Designing a minibinder against [ribosomal protein bS18]-alanine N-acetyltransferase

A tryptophan in a surface loop is the landmark of this site on [ribosomal protein bS18]-alanine N-acetyltransferase. The site also takes in acidic side chains, several strands and a glycine-rich loop. The starting binder has 91 residues and meets the target mainly through its arginine-rich first helix and its second helix.

Target sequence: MSATVTLRLATASDLDAIDALETATFPSDAWSREAIASELASAHTHYLVAVDETDAVLGYAGLLAPRGSGQGDIQTIAVAEHARRRGIGATLLDTLLAEARARDAREVFLEVRADNPGAEALYVTRGFERIAVRPAYYQPDGVDAVVMKAELT

Starting binder: MLRRLLRRLRRLIFFFRRLRNSDDEDEYENFKESFKELLKLFRQEGVTISGFSEEEMIKAVDNLKDEDSKDEFEEMLKKMIKDLEKQARKQ

A model of the two together, with the target as the first chain:
């Protein structure tokens, strides 16, 4: 059966699918649909979708990396629950890190829920290390955010 | 969403501090665009900054000229961070 997954730049036609994933993944912290549209249109971000053979969106991810800043910030990586454990998150991450390098970022930041050790383990394999904890950052459940940084060469 | 806006603002203050040691006009334009995009996100999310209108913040970034105006702008960024931190704690 297949599960060929393709990454491509997100476009305005993906907005409904991204909005649905954003809301499902971050119910207390989701961007508005209008803000997502602005993120997709920015020259200072880089948003990707992971799609299957039917062009159905399985996940998305976004990088903020203005040229000249020397930094990147992975804003979001979200994979639909039914599509998890297929390496989609890792592929999205690796592609965003390549884009950050292309923009001359020397370091990249992200934040991850403290109760998501699978995501944190992925980030560690890509050179991310914990640099701070933001107590009770995610609401309403009061989960800490772990701030992580990777140096890029 | 306030926390995500705050995260972007923290990246912008780092960018500005790096930029103060640069003569690169393109880097300054990228910063100004990124800052204005953040102000647009504030409006889209219904977030305001106590003590500063959107127009005042736009004027401040467009009037970066010398060390005095850069000092004033950086102080505004710090105040914006403090105000968003305060708003986020109220949730």
């Amino acid at each position: 059966m297949s599960a060929t997954v393709t990454l491509r730049l997100a476009t305005a036609s993906d907005l409904d699918a991204i909005d649905a994933l954003e809301t499902a993944t971050f119910p207390s912290d989701a961007w508005s649909r209008e803000a997502i549209a602005s993120e997709l249109a920015s020259a200072h971000t880089h948003y990707l979708v992971a799609v299957d053979e039917t062009d159905a969106v399985l996940g998305y991810a976004g990088l903020l990396a203005p040229r000249g800043s020397g930094q990147g910030d992975i804003q979001t990586i979200a994979v639909a629950e039914h599509a998890r454990r297929r390496g989609i998150g890792a592929t999205l991450l690796d592609t965003l890190l390549a884009e950050a390098r292309a923009r001359d970022a020397r370091e990249v930041f992200l934040e991850v829920r403290a109760d998501n050790p699978g995501a944190e383990a992925l980030y560690v394999t890509r050179g991310f290390e914990r640099i701070a904890v933001r107590p009770a950052y995610y609401q309403p459940d009061g989960v800490d955010a772990v701030v992580m940084k990777a140096e890029l060469t | 969403m306030l926390r995500r806006l705050l995260r972007r603002l923290r990246r912008l203050i780092f960018f500005f501090r790096r930029l103060r040691n640069s003569d690169d006009e393109d880097e300054y334009e990228n910063f100004k665009e990124s800052f204005k995009e953040l102000l647009k996100l504030f409006r889209q999310e219904g977030v305001t900054i106590s003590g500063f209108s959107e127009e005042e913040m736009i004027k401040a970034v467009d009037n970066l000229k010398d060390e005095d105006s850069k000092d004033e702008f950086e102080e505004m960024l710090k105040k914006m961070i403090k105000d968003l931190e305060k708003q986020a704690r109220k949730q």

All structures and outcomes here are computed, with each effect judged by comparing predicted interfaces, and none is measured. Mutations are always in the binder, and each mutant is built on and compared with the best design so far.

1. R11F makes the design more likely to bind, by the model. In the first helix, R11 forms a salt bridge with the target's D73 and lies against its F109. Phenylalanine gives up the bridge but touches a broader patch of the target: L64, P66, S69, Q71, G72 and D73. A flat, nonpolar ring probably suits this patch better than a flexible, charged chain. The binder's R8 also gains a hydrogen bond to target Q75. R11F is carried forward.

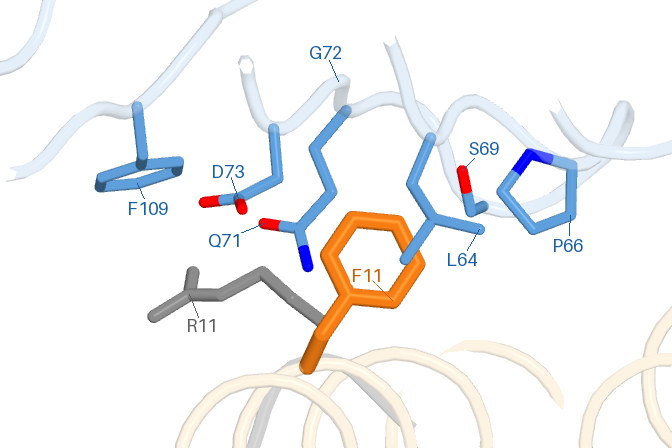
R11F beside target L64, P66, Q71 and D73, with the old side chain gray, the new one orange and target residues blue. Dashes in these pictures mark polar contacts in a single prediction; some don't hold up in repeat predictions, and the text doesn't count them.

2. With R4I/L5F/E33Y/E37Q, the design ranks far worse. Isoleucine keeps R4's contact with the target's tryptophan, W31, but loses its salt bridge to E22 and hydrogen bonds to T76 and the D29 backbone. F5 loses hold of W31. In the second helix, Y33 and Q37 drop hydrogen bonds to target H44 and S42, and the unchanged E45 loosens its grip too. With so many losses, no single mutation can be blamed.

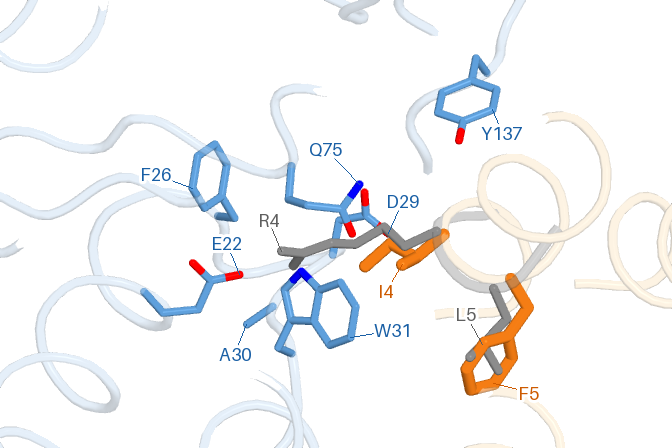
R4I and L5F near target E22, D29 and W31.

3. Predicted affinity decreases sharply for R8H/R10E/E37S/Q44K. Histidine still touches target L64 but lacks R8's salt bridge to E39 and hydrogen bond to Q75. E10 turns a like-charge encounter with target R134 into a salt bridge, yet now sits near the equally negative E111. S37 and K44 lose hydrogen bonds to target S42 and S38. The new bridge apparently cannot make up for the rest.

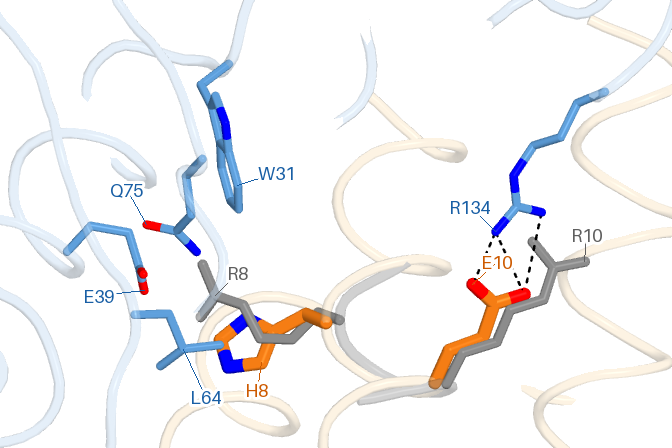
R8H and R10E with target E39, L64, Q75 and R134.

4. K65D leaves the ranking about the same. Neither side chain makes a lasting contact with the target from this binder loop, which probably explains why reversing the charge matters so little. K65 stays.

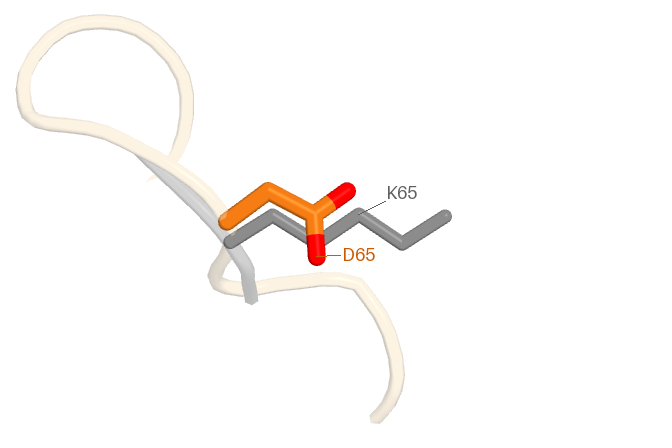
K65D, with no target residue close enough to draw.

5. The mutant R10Q/F11L/K40H/E45K is less likely to bind, by the model. Leucine reaches only target L64, P66 and Q71, part of the area F11 covers, and the binder's R7 loses its hydrogen bond to the backbone of target I74. K45 gives up E45's contacts with target W31 and S32, while Q10 and H40 only graze the surface. The reduced coverage at position 11 is a plausible cause, though it is not isolated here.

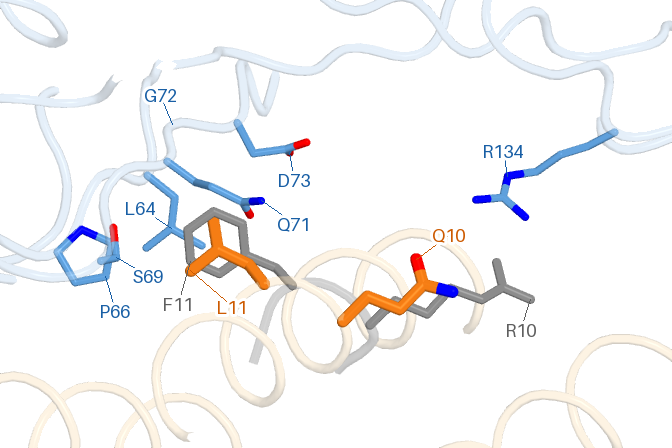
F11L and R10Q with target L64, P66, Q71 and R134.

6. S34R/K40Q/L41M/Q44H ranks far worse, despite making new contacts. R34 forms a salt bridge with target E39 and rests against H44 and L64, while M41 trades target A35 for W31 and E39. Q40 loses a faint touch on target S38, and H44 of the binder lacks Q44's hydrogen bond to that serine. These contacts do not readily explain so large a drop.

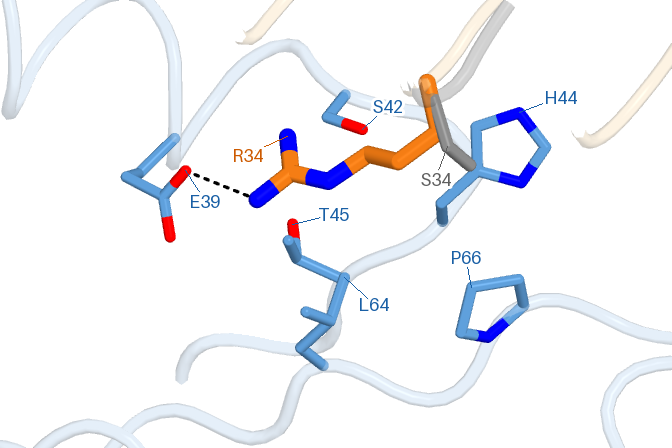
S34R among target E39, H44, L64 and P66.

7. Predicted affinity is essentially unchanged by E74I. Position 74 is in the binder's fourth helix and has no persistent target contact as either residue, so the added hydrophobic group has nothing on the target to cover. E74 stays.

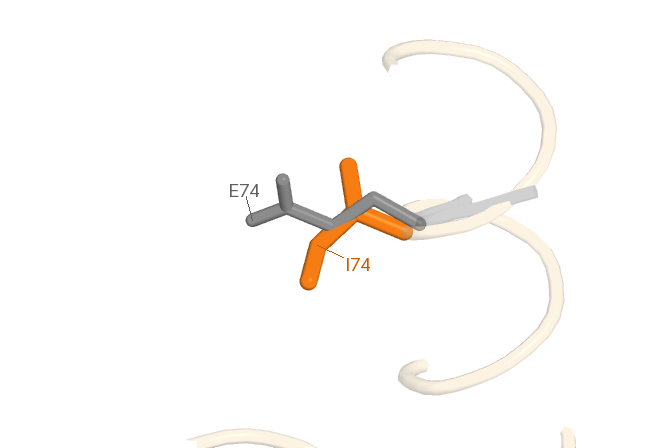
E74I, with no target residue near enough to show.

8. F11Y decreases predicted affinity. Tyrosine touches the same six target residues as phenylalanine and adds hydrogen bonds to S69 and the Q71 backbone, so the contacts alone would suggest a gain. One possibility is that the hydroxyl costs more to strip of water, or to fit into place, than those bonds return. F11 stays.

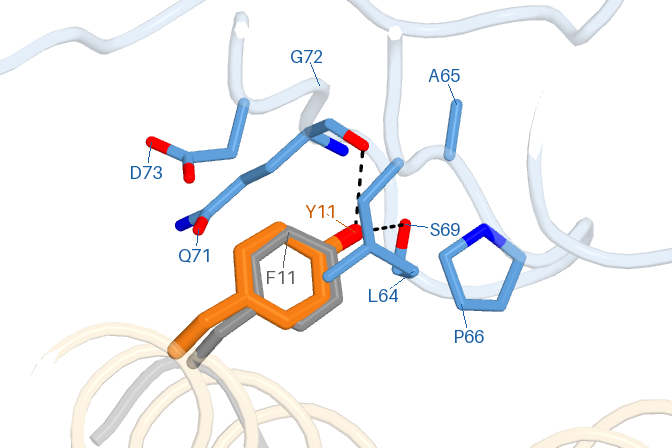
F11Y beside target L64, P66, S69 and Q71.

9. With E45R, the design is about as likely to bind as before, by the model. In the second helix, E45 touches target W31 and hydrogen-bonds to both the side chain and backbone of S32, whereas arginine merely brushes S32. Those contacts therefore seem dispensable, which makes E45K a less likely culprit in mutant 5. E45R is not adopted.

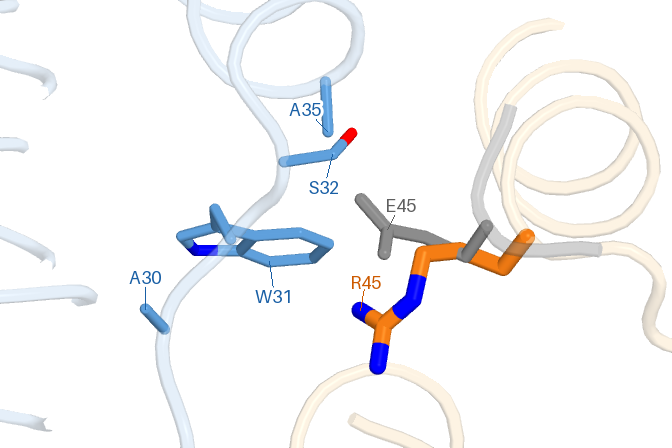
E45R near target W31 and S32.

10. For M1L/R3F/R7E/R8M, predicted affinity decreases steeply. The model can no longer place the binder reliably, so there are no new contacts to read. Beforehand, M1 meets target D29 and W31, R3 holds Y137, R7 forms salt bridges with D73 and E111, and R8 pairs with E39. Removing three arginines and pointing a glutamate toward two acids probably spoils the charge match, though the individual costs are unknown.

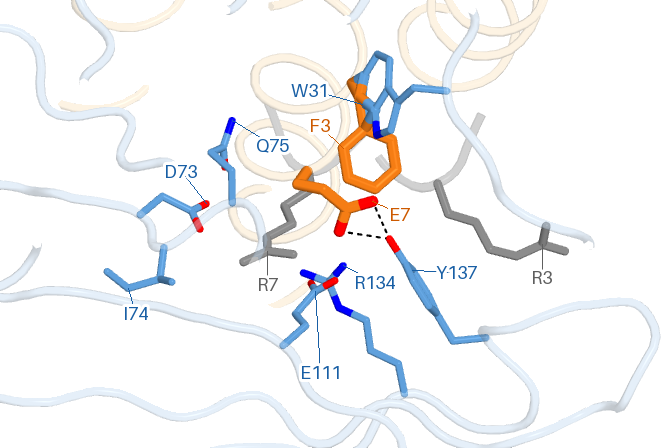
R7E and R3F with target D73, E111 and Y137.

11. M1A/F14A/E27A/S34V ranks better. A1 keeps the contact with target W31 and gains a backbone-to-backbone hydrogen bond with D29. A14 nearly lets go of target Q71, and A27 still touches G68. Where serine only skims target H44 and P66, V34 settles against both, and the binder's L41 now reaches W31 as well. Smaller side chains and a nonpolar valine may let the helices seat more snugly, but the credit belongs to the set. All four mutations join R11F in the best design so far.

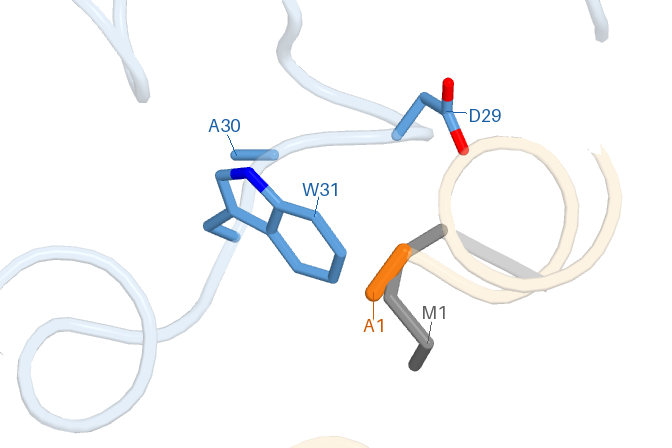
M1A beside target D29, A30 and W31.

12. The ranking hardly moves with N30Q. Glutamine, one carbon longer, keeps the second helix in touch with target H44 but loses the hydrogen bond to the R67 backbone. That bond appears to contribute little. N30 stays.

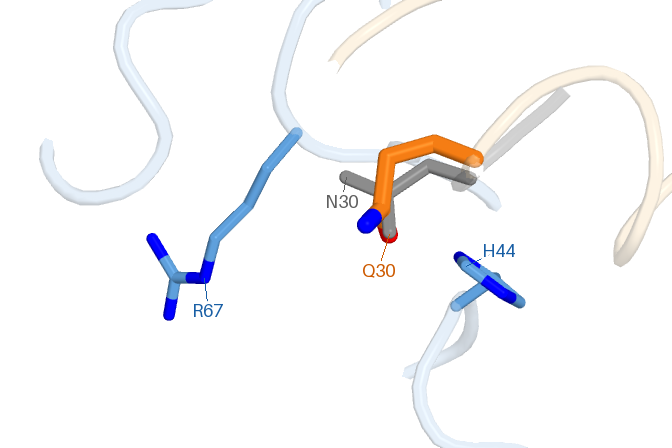
N30Q with target H44 and R67.

13. F15Y leaves predicted affinity about level. The ring still lies against target P66 and S69 but leaves G68, and the binder's F11 slips off S69. Position 15 thus seems to tolerate a hydroxyl better than position 11 does, although nothing is gained and F15 stays.

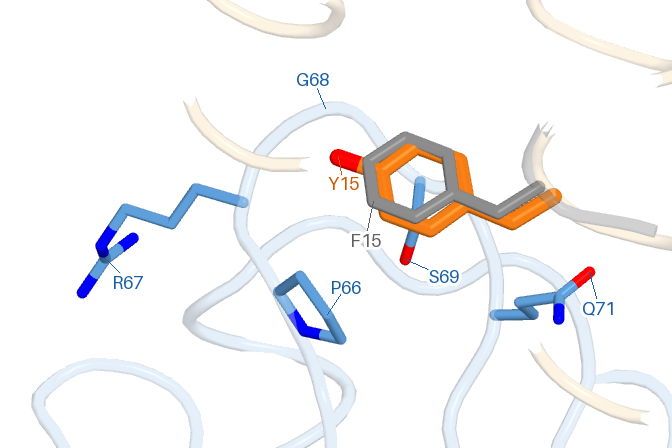
F15Y against target P66, G68 and S69.

14. The model finds R4Q/L5F/A27M/E37Q less likely to bind. Q4 retains target W31 but loses the salt bridges to E22 and D29 and the hydrogen bonds to T76 and the D29 backbone. F5, M27 and Q37 keep their respective contacts with target W31, G68 and S42, while the binder's E45 fits less closely against W31 and S32. The most visible change is at position 4, but a group of mutations cannot establish it as the cause.

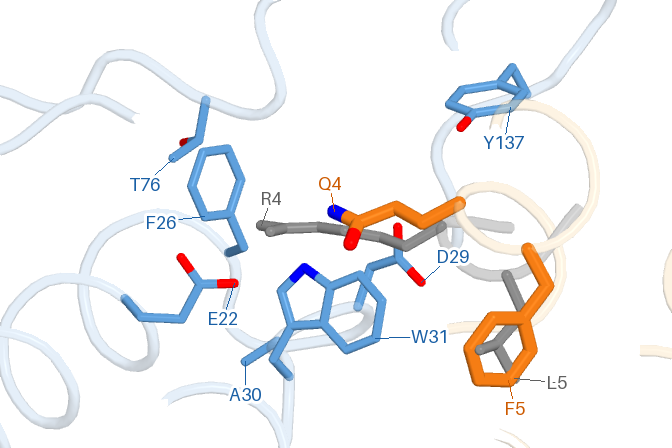
R4Q and L5F near target E22, D29, W31 and T76.

15. A27Y ranks about the same. Tyrosine keeps the contact with target G68 and adds one with R67. This edge of the interface seems to have room for a large side chain without rewarding it, so A27 stays.

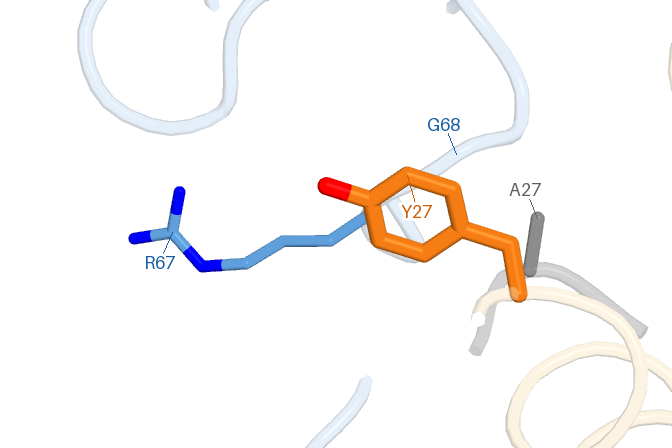
A27Y beside target R67 and G68.

16. With R7Y/F11I/N30E/E45T, the design is much less likely to bind, by the model. Y7 hydrogen-bonds to the backbone of target F109 instead of I74 and loses the salt bridges to D73 and E111. I11 touches only L64 and D73 of the target. E30 moves its hydrogen bond from target R67 to H44, and T45 keeps W31 but loses S32. Since positions 30 and 45 each tolerate another substitution, the changes at 7 and 11 are the likelier causes.

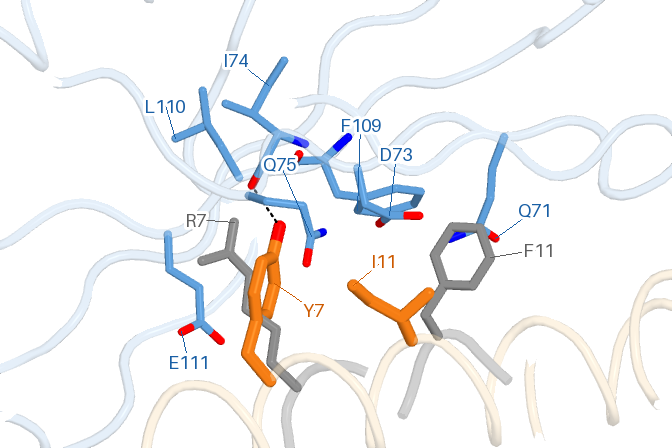
R7Y and F11I with target Q71, D73, F109 and E111.

17. On its own, R4Q produces no clear change in predicted affinity. Glutamine again keeps only target W31, giving up the salt bridges and hydrogen bonds around E22, D29 and T76. Those interactions seem to add little overall, perhaps because water competes for them. The drop in mutant 14 therefore probably involves its other mutations, alone or combined with R4Q. R4 stays.

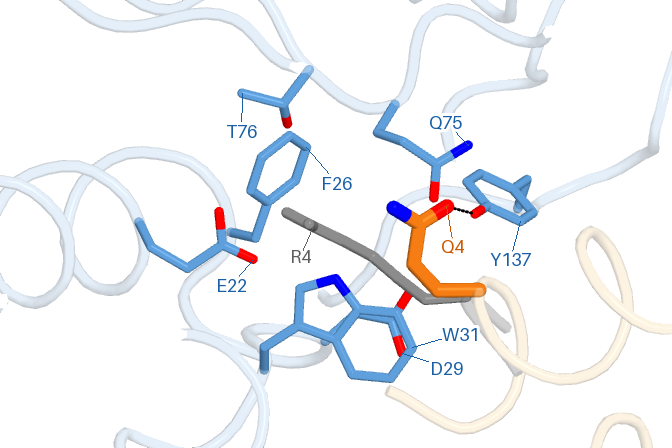
R4Q near target E22, D29, W31 and T76.

The best design overall is mutant 11, which carries M1A/R11F/F14A/E27A/S34V. It ranks better than the start, and its interface is predicted with confidence.

Final binder: ALRRLLRRLRFLIAFFRRLRNSDDEDAYENFKEVFKELLKLFRQEGVTISGFSEEEMIKAVDNLKDEDSKDEFEEMLKKMIKDLEKQARKQ

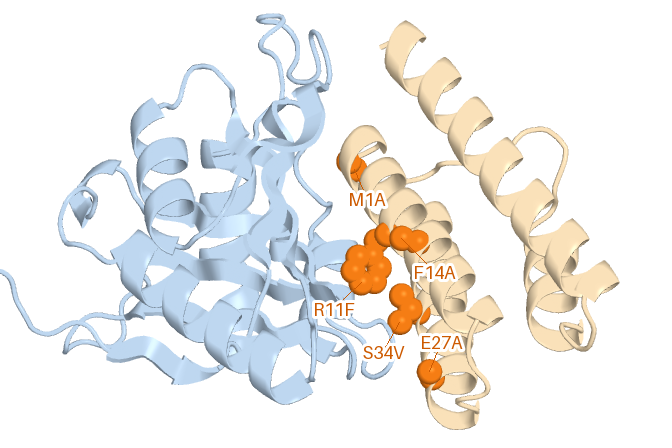
The final complex, with the target pale blue, the binder pale orange and side chains that differ from the start as orange spheres.

The predictions favor a binder whose first helix combines a nonpolar ring with well-placed positive charges. The clearest preference is for phenylalanine at position 11, against the target's L64, P66 and Q71. Arginine and tyrosine both rank worse there, and leucine and isoleucine cover less and appear only in poorer mutants. On evidence from grouped mutations, the predictions also favor keeping R7 facing target D73 and E111, and R8 facing E39. Alanines at 1, 14 and 27 and valine at 34 are favored as a set.

Around target W31, the best design places A1, R4, L5, L41 and E45, though the polar bonds of R4 or E45 can each be given up at little predicted cost. Positions 15, 27 and 30 tolerate the single substitutions tried, and changes at the noncontacting positions 65 and 74 gain nothing. The predictions argue against stripping the first helix of several arginines at once, against the grouped changes that shed second-helix hydrogen bonds to target S38 and S42, and against assuming that an extra salt bridge or hydrogen bond makes a better design.